Edits to a minibinder against a Streptomyces transferase

The starting design was a 69-residue minibinder that lay with its fourth strand along one edge of its target, a Streptomyces transferase (possibly a single domain of it). All structures and changes in binding reported here were predicted, not measured.

Target sequence: MTTLAPQPAPRHTDEYAATPPRADCVADSAGGLTFDITGSARAGAAYLVLRRRGSEDEVCLPLTPAADGRLRAVLPSGVELPEGRWNAYAQPADGAPQRMVPGVNDLRSLVDRVPDAAAGHVAVRIPYATRHGNLTVRSWLRAPHAEAGELYV

Starting binder sequence: MKNIKRGLLFEYEDNLYIILIDKDGKKYPAQIDPSSSGFVPIPLEEIEKIIEKAKKEGDLNLIPVIVRR

Folding the sequences together gives this model.
Amino acid sequence: MTTLAPQPAPRHTDEYAATPPRADCVADSAGGLTFDITGSARAGAAYLVLRRRGSEDEVCLPLTPAADGRLRAVLPSGVELPEGRWNAYAQPADGAPQRMVPGVNDLRSLVDRVPDAAAGHVAVRIPYATRHGNLTVRSWLRAPHAEAGELYV
Amino acid sequence: MKNIKRGLLFEYEDNLYIILIDKDGKKYPAQIDPSSSGFVPIPLEEIEKIIEKAKKEGDLNLIPVIVRR
């Protein structure tokens, strides 16, 4: 076996040398996110950690069991996530956090609904793949204007 | 209203782009712009140039997006 990248262990078809933690995400129109996590490396993870680029800021979301062996984390719309780019990690109770990769994004609720204008600015949190293929969440506020509805097809 | 079935989301040079795709396969590219009210339509030719540049640089990572009922 020959590789150009560092290999911490011999290349082998081991289950624990496995796929990185992968999140399928659901985003709603109020800024809430749900993450459903798979991949063999998610085993033993206790938290999903969002870490803001360029700072020490973290948001830790507890993982709970979900259907078919997945783990679930929820970022409620009421939890503050300052504007920025937030890198996602699966954090085991014992061990180093593992950088997550993105799965499928479900944006149906974001596309279908105009956010509540009475609450002022609307938080928008969108999971995406970085140029390195890793899961990051972009967070920002947008003004609650009627033109937002014209962009939904 | 168009019957959008799916989309593709990607980042390039710190901008987020989404390509919404209707039931007939027609594409509606947009930039997701934090300074505006949401999705800003962009010309198909422009998104094609961006995708070409991202592919050439090895920086294209597309995420499937579900946008149906």
């Amino acid at each position: 076996m020959t590789t150009l990248a560092p290999q911490p262990a011999p290349r082998h078809t081991d289950e624990y040398a496995a796929t990185p933690p992968r999140a399928d995400c659901v985003a709603d129109s109020a800024g809430g996110l749900t993450f459903d996590i798979t991949g063999s490396a998610r085993a033993g993870a206790a938290y999903l950690v969002l870490r803001r680029r360029g700072s020490e800021d973290e948001v830790c979301l507890p993982l709970t069991p979900a259907a078919d062996g997945r783990l679930r984390a929820v970022l409620p719309s009421g939890v503050e996530l300052p504007e920025g780019r937030w890198n996602a990690y699966a954090q085991p109770a014992d061990g180093a956090p593992q950088r997550m990769v993105p799965g499928v994004n479900d944006l149906r609720s974001l596309v279908d609904r105009v956010p509540d204008a009475a609450a002022g600015h609307v938080a928008v949190r969108i999971p995406y793949a970085t140029r390195h293929g890793n899961l990051t969440v972009r967070s920002w506020l947008r003004a609650p204007h009627a033109e937002a509805g014209e962009l939904y097809v | 209203m168009k019957n959008i079935k799916r989309g593709l989301l990607f980042e390039y040079e710190d901008n987020l782009y989404i390509i919404l795709i209707d039931k007939d396969g027609k594409k509606y590219p947009a930039q997701i712009d934090p300074s505006s009210s949401g999705f800003v339509p962009i010309p198909l030719e422009e998104i094609e140039k961006i995708i070409e540049k991202a592919k050439k640089e090895g920086d294209l990572n597309l995420i499937p997006v579900i946008v149906r009922r």

Binder Pro64 and Ile66 made backbone hydrogen bonds with the target's Asn105, Leu107 and Arg108. Binder Leu9, Leu16, Ile32 and Pro34 together covered a patch formed by the target's Ile126, Tyr128 and Trp140, while binder Glu11 and Asp14 formed salt bridges with target Arg85. Each mutant was made from the best binder so far, called the reference, and compared with it.

(1) Leucine 9, which packed against target Tyr128 from the binder's first strand, was changed to proline. The edit greatly hurt predicted binding, and the mutant had no reliable placement on the target. The loss of leucine's reach toward the aromatic ring was a likely cause, and proline, lacking a backbone NH, may also have disturbed the strand.

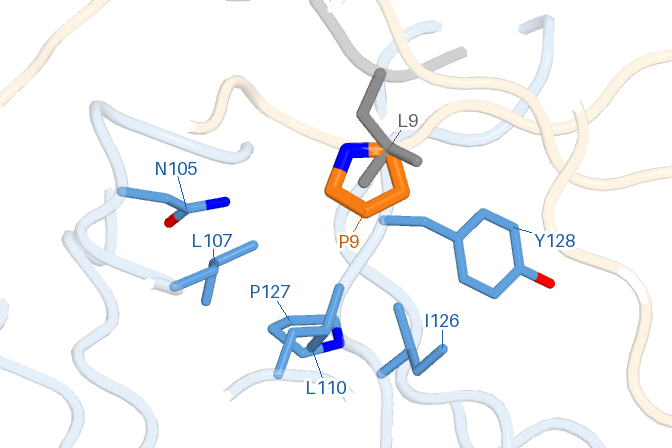
Leucine 9 to proline near target Ile126, Pro127 and Tyr128, with the old side chain gray, the new one orange and target residues blue. The close-ups each come from a single predicted structure, whose polar contacts are dashed; the description keeps to bonds found in a majority of the models.

(2) Glycine 38, a loop residue that grazed target Arg142 and Leu151, became glutamate. The computed verdict was strongly detrimental, and no dependable complex emerged. Although glutamate might have paired with the arginine, the loop probably needed glycine's small size or backbone freedom.

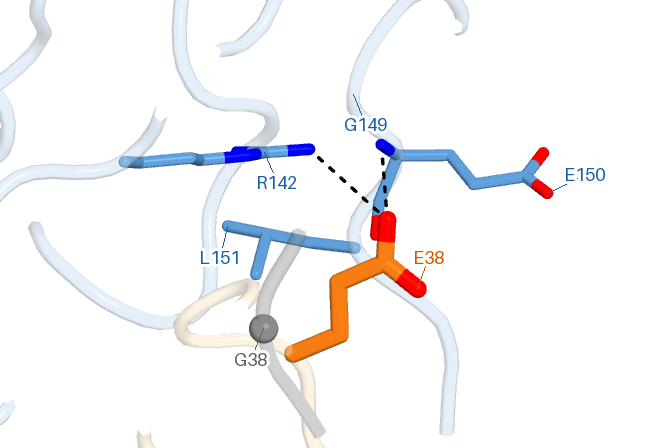
Glycine 38 to glutamate, with target Arg142, Glu150 and Leu151.

(3) Leucine 9, resting on target Tyr128, was next replaced by valine. Of the two designs, the reference was by far the better predicted binder, and the mutant's position was uncertain. Valine is hydrophobic and well suited to strands, so this result and the proline one together suggested a need for leucine's length and shape.

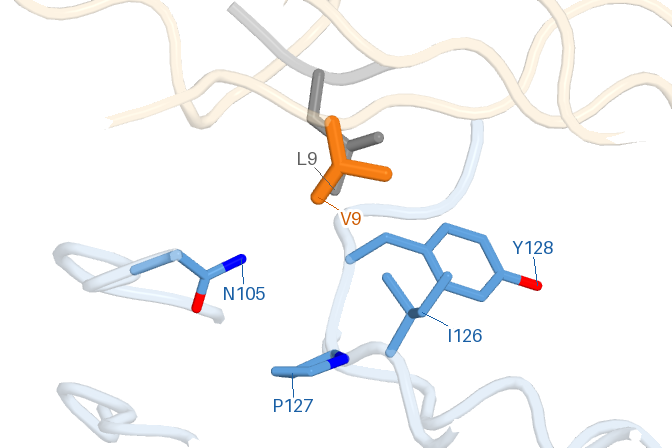
Leucine 9 to valine, with target Ile126, Pro127 and Tyr128.

(4) The edit was proline 64 to tyrosine, in the fourth strand, where proline lay against target Val104 and hydrogen-bonded to the Asn105 backbone. The mutant was expected to bind less tightly than the reference. Tyr64 kept the hydrogen bond but lost Val104, and binder Ile66 lost its packing and backbone bond with target Arg108. The bulky ring may have loosened the strand pairing, which new contacts elsewhere did not offset.

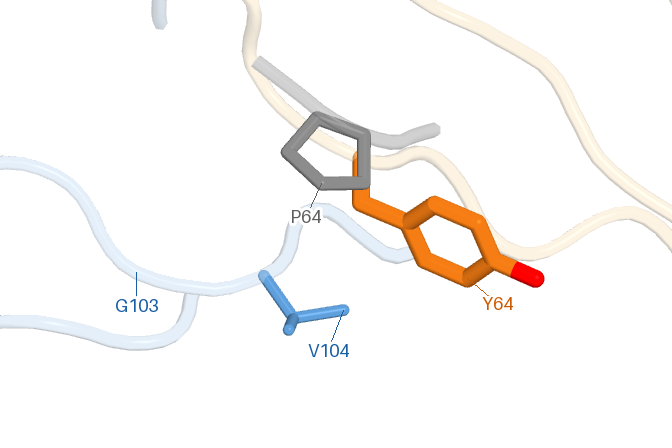
Proline 64 to tyrosine, with target Gly103 and Val104.

(5) Binding was evaluated for aspartate 14 to asparagine, at a loop position that formed a salt bridge with target Arg85. The edit neither helped nor hurt predicted binding and was not kept. Asn14 hydrogen-bonded to Arg85 and, through the backbone, to target Arg138, so neutral polar contacts apparently could stand in for the charge pair.

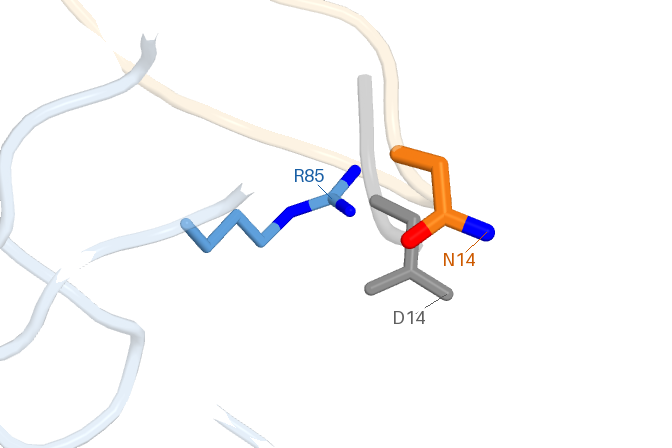
Aspartate 14 to asparagine, with target Arg85.

(6) Three edits were combined: glutamate 11 to phenylalanine, proline 34 to phenylalanine and valine 67 to glutamine. Glu11 had contacted target Arg85 and Tyr128, Pro34 had packed on target Trp140, and Val67 had brushed target Arg108 and Val111. The predicted effect was severely detrimental, leaving no credible bound arrangement. Crowding by either ring or loss of the salt bridge was plausible, but this mutant could not separate the causes.

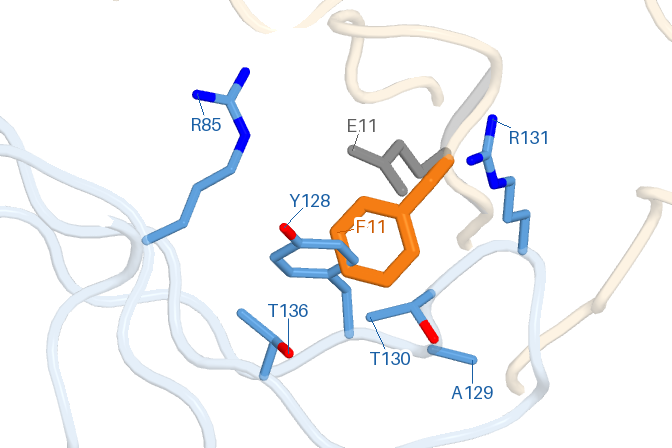
Glutamate 11 to phenylalanine, with the mutant laid onto the reference pose, beside target Arg85, Tyr128 and Arg131.

(7) Proline 41, in a loop lightly touching target Leu151, became leucine. The reference was the better binder in the prediction. Leu41 packed on target Tyr152, while binder Pro64 lost contact with target Val104. Proline's stiffening of the loop may have been worth more than the added hydrophobic contact.

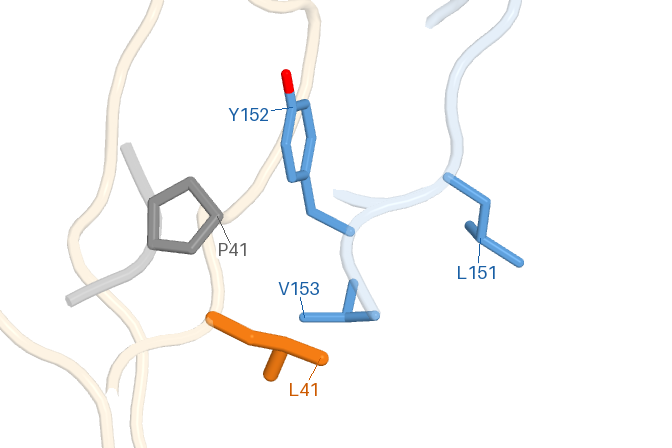
Proline 41 to leucine, with target Leu151, Tyr152 and Val153.

(8) Arginine 68, whose positive charge sat close to that of target Arg108, was changed to histidine. This mutant was predicted to bind more tightly and became the reference. His68 only skimmed Arg108, and binder Val67 gained packing on target Val111, although binder Pro64 lost its contacts with target Val104 and Asn105. Relief of charge repulsion by the mostly neutral histidine was the likely benefit.

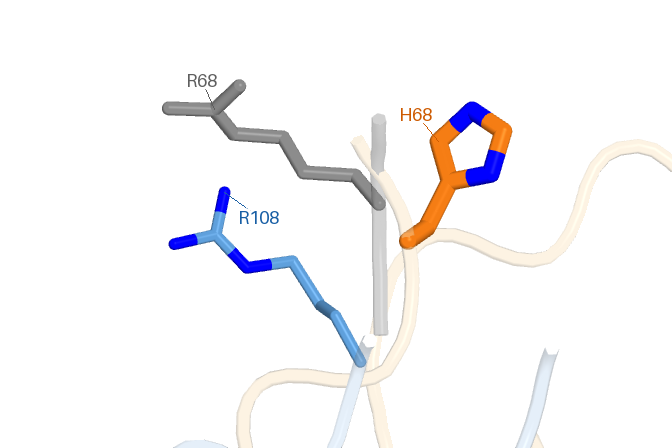
Arginine 68 to histidine, with target Arg108.

(9) Isoleucine 4, a loop residue in marginal contact with target Tyr152, became glutamate. Computed binding was neither helped nor hurt, and the edit was set aside. Glu4 had no stable partner on the target, and the binder shifted, trading some contacts for others. This peripheral side chain seemed to contribute little.

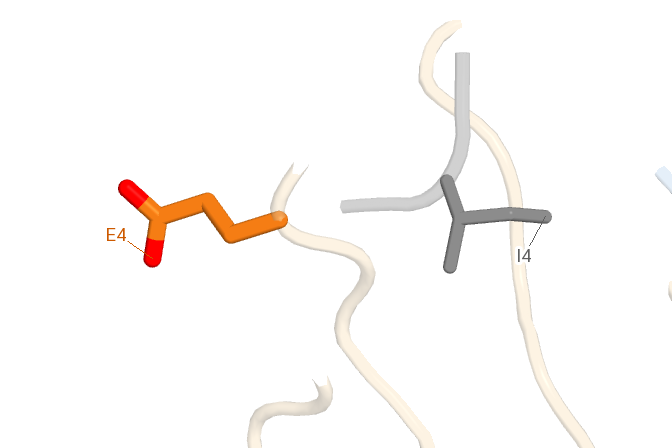
Isoleucine 4 to glutamate, with the old binder laid onto the new pose and no target residue near enough to be drawn.

(10) Proline 34 to phenylalanine was tested alone, replacing the ring that lay on target Trp140. The computed verdict was strongly detrimental, with no trustworthy docked position. The snug fit against tryptophan, or the loop's shape, probably depended on the compact proline. This edit could therefore have accounted for the result of mutant 6, although its two companions remained untested individually.

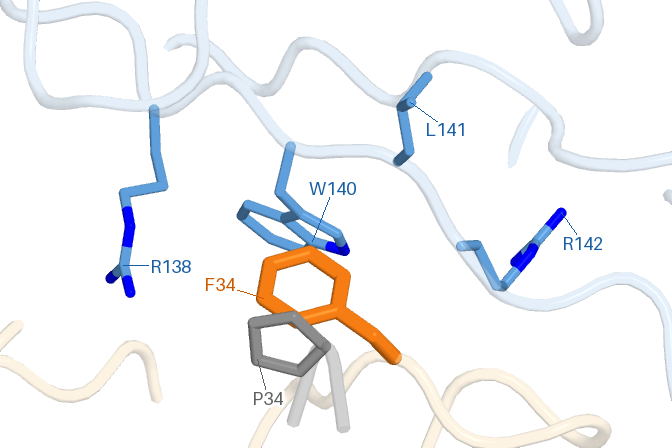
Proline 34 to phenylalanine, with the mutant laid onto the reference pose, beside target Arg138, Trp140 and Arg142.

(11) Valine 65, which packed on target Asn105 and Leu107 from the fourth strand, became threonine. Of the two, the mutant was the better predicted binder, and it became the reference. Thr65 kept both contacts, binder Pro64 regained its backbone bond with Asn105, and binder Val59's neighbour strand residue Ile63 gained target Val104. Threonine retains valine's strand-favoring branched shape, and its hydroxyl may have suited this partly polar edge.

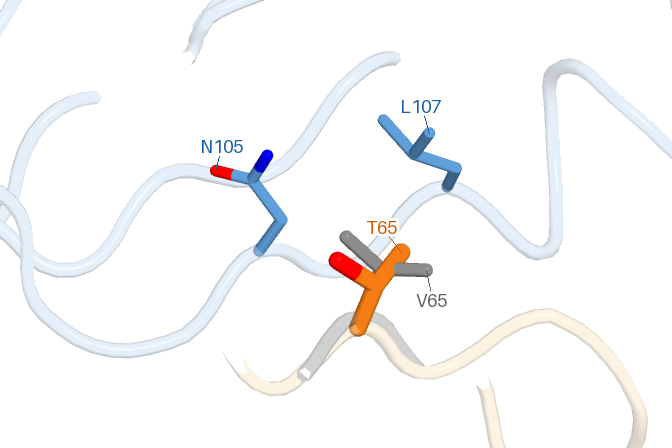
Valine 65 to threonine, with target Asn105 and Leu107.

(12) Aspartate 59, in a loop against target Arg131, was replaced by valine. The mutant was expected to bind more tightly and was carried forward. Val59 packed on the same arginine and nothing else changed, so the contacts did not explain the gain. Aspartate had formed no salt bridge there, and a nonpolar group may have lain more easily along the arginine's hydrocarbon stem.

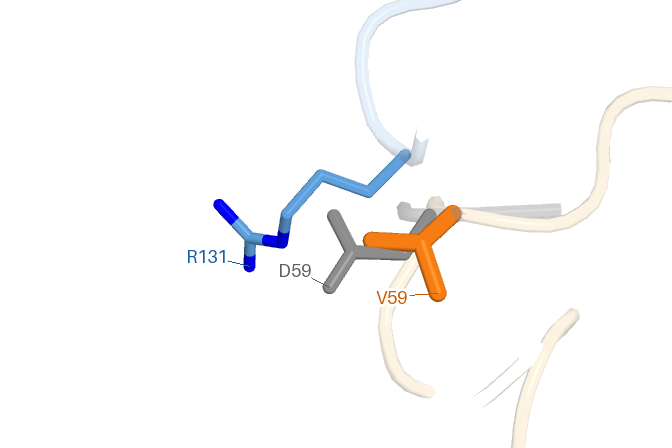
Aspartate 59 to valine, with target Arg131.

(13) Binding was evaluated for leucine 20 to methionine, at a second-strand position touching target Tyr152. The edit made no real predicted difference, and leucine was retained. Met20 packed on target Leu151 instead, as did binder Phe39. One hydrophobic contact had apparently been exchanged for another of similar worth.

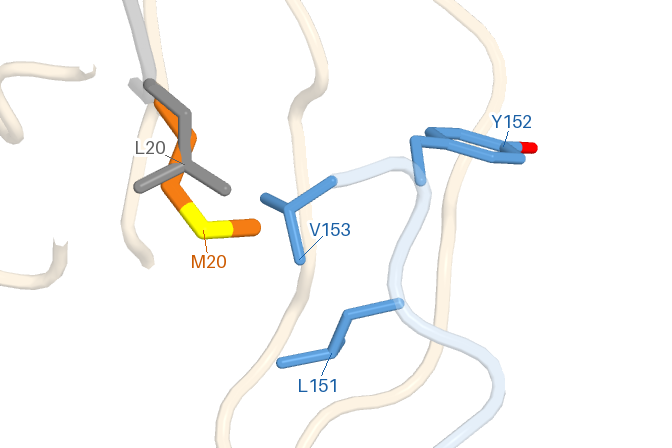
Leucine 20 to methionine, with target Leu151, Tyr152 and Val153.

(14) Proline 29, in the third strand and just within reach of target Tyr152, became alanine. The change was computed to be inconsequential and was not adopted. Ala29 made no lasting target contact, suggesting that the original glancing one had added little.

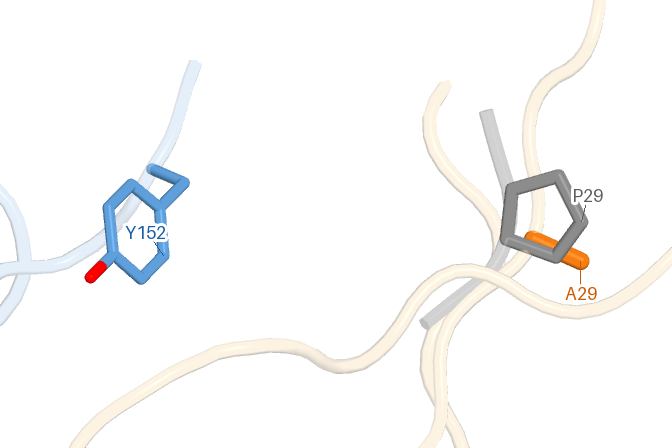
Proline 29 to alanine, with target Tyr152.

(15) Serine 35 to lysine, serine 36 to lysine and isoleucine 63 to valine were introduced together. Ser35 had no consistent target contact, Ser36 grazed target Arg142, and Ile63 packed on target Pro102, Val104, Asn105, Tyr128 and Ala129. The mutant was the better predicted binder and replaced the reference. Lys35 brushed target Ala146, Lys36 took over the backbone hydrogen bond to Arg142 from binder Ser37, and Val63 kept Pro102, Asn105 and Ala129. A reseated loop or an easier fit of the strand might have helped, but no single edit could be credited.

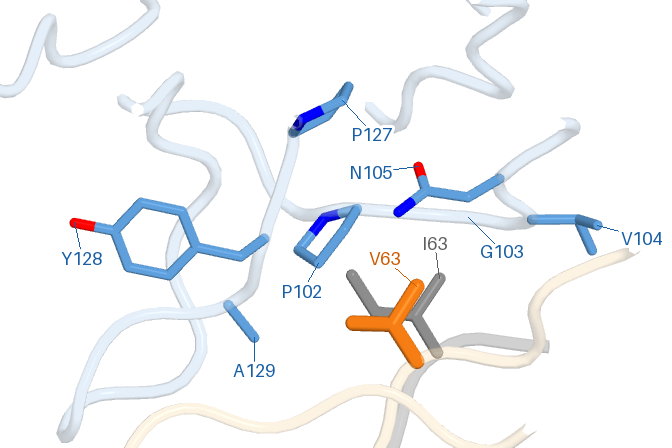
Isoleucine 63 to valine, with target Pro102, Val104, Asn105, Tyr128 and Ala129.

(16) Leucine 60, a loop residue without a persistent target contact, became asparagine. The mutant was predicted to bind less tightly than the reference. Asn60 lightly touched target Arg131, and binder Glu57 gained a salt bridge to it. However, binder Asn61 exchanged its contacts with the target's Arg131 backbone and Gly133 for Ala129, and binder Lys36 lost its bond to target Arg142. Leucine may have held the loop in shape from within the binder.

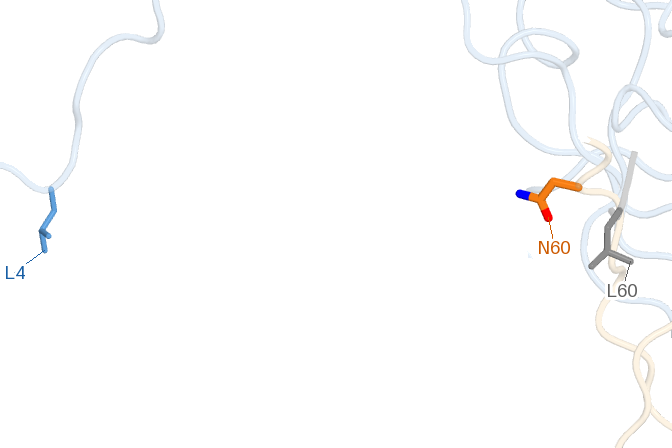
Leucine 60 to asparagine, with target Leu4.

The best design overall was mutant 15, which carried Lys35, Lys36, Val59, Val63, Thr65 and His68. Its interface was modelled with confidence, and its predicted binding was far better than that of the starting design.

Final binder sequence: MKNIKRGLLFEYEDNLYIILIDKDGKKYPAQIDPKKSGFVPIPLEEIEKIIEKAKKEGVLNLVPTIVHR

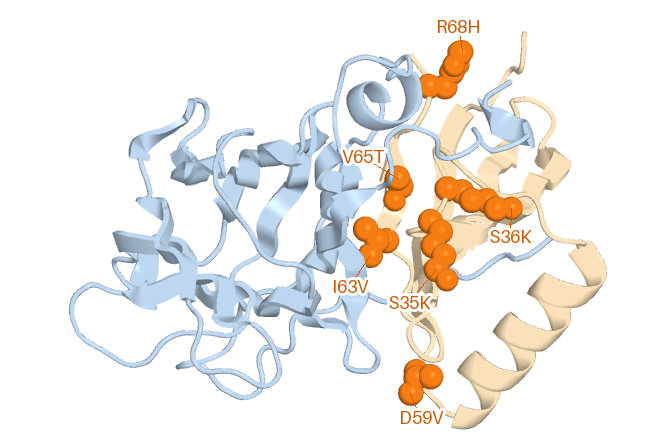
The final complex, with the target pale blue, the binder pale orange and side chains that differ from the start shown as orange spheres.

For this target, the predictions favored a binder strand paired through its backbone with target residues 105 to 108, with compact side chains at binder positions 63 to 65 (valine, proline and threonine) followed by isoleucine. They favored covering target Tyr128 and Trp140 with binder Leu9 and Pro34, alongside the untested Leu16 and Ile32. Near the target's arginines, they preferred histidine to arginine at binder position 68 and valine to aspartate at 59, and accepted either aspartate or asparagine at 14. Binder Gly38, Pro41 and Leu60 were best left in place, probably for loop shape, whereas positions 4, 20 and 29 tolerated the edits tried. The changes to avoid were a shorter side chain at 9, a large aromatic ring at 34 or 64, glutamate at 38, and positive charge at 68 facing target Arg108.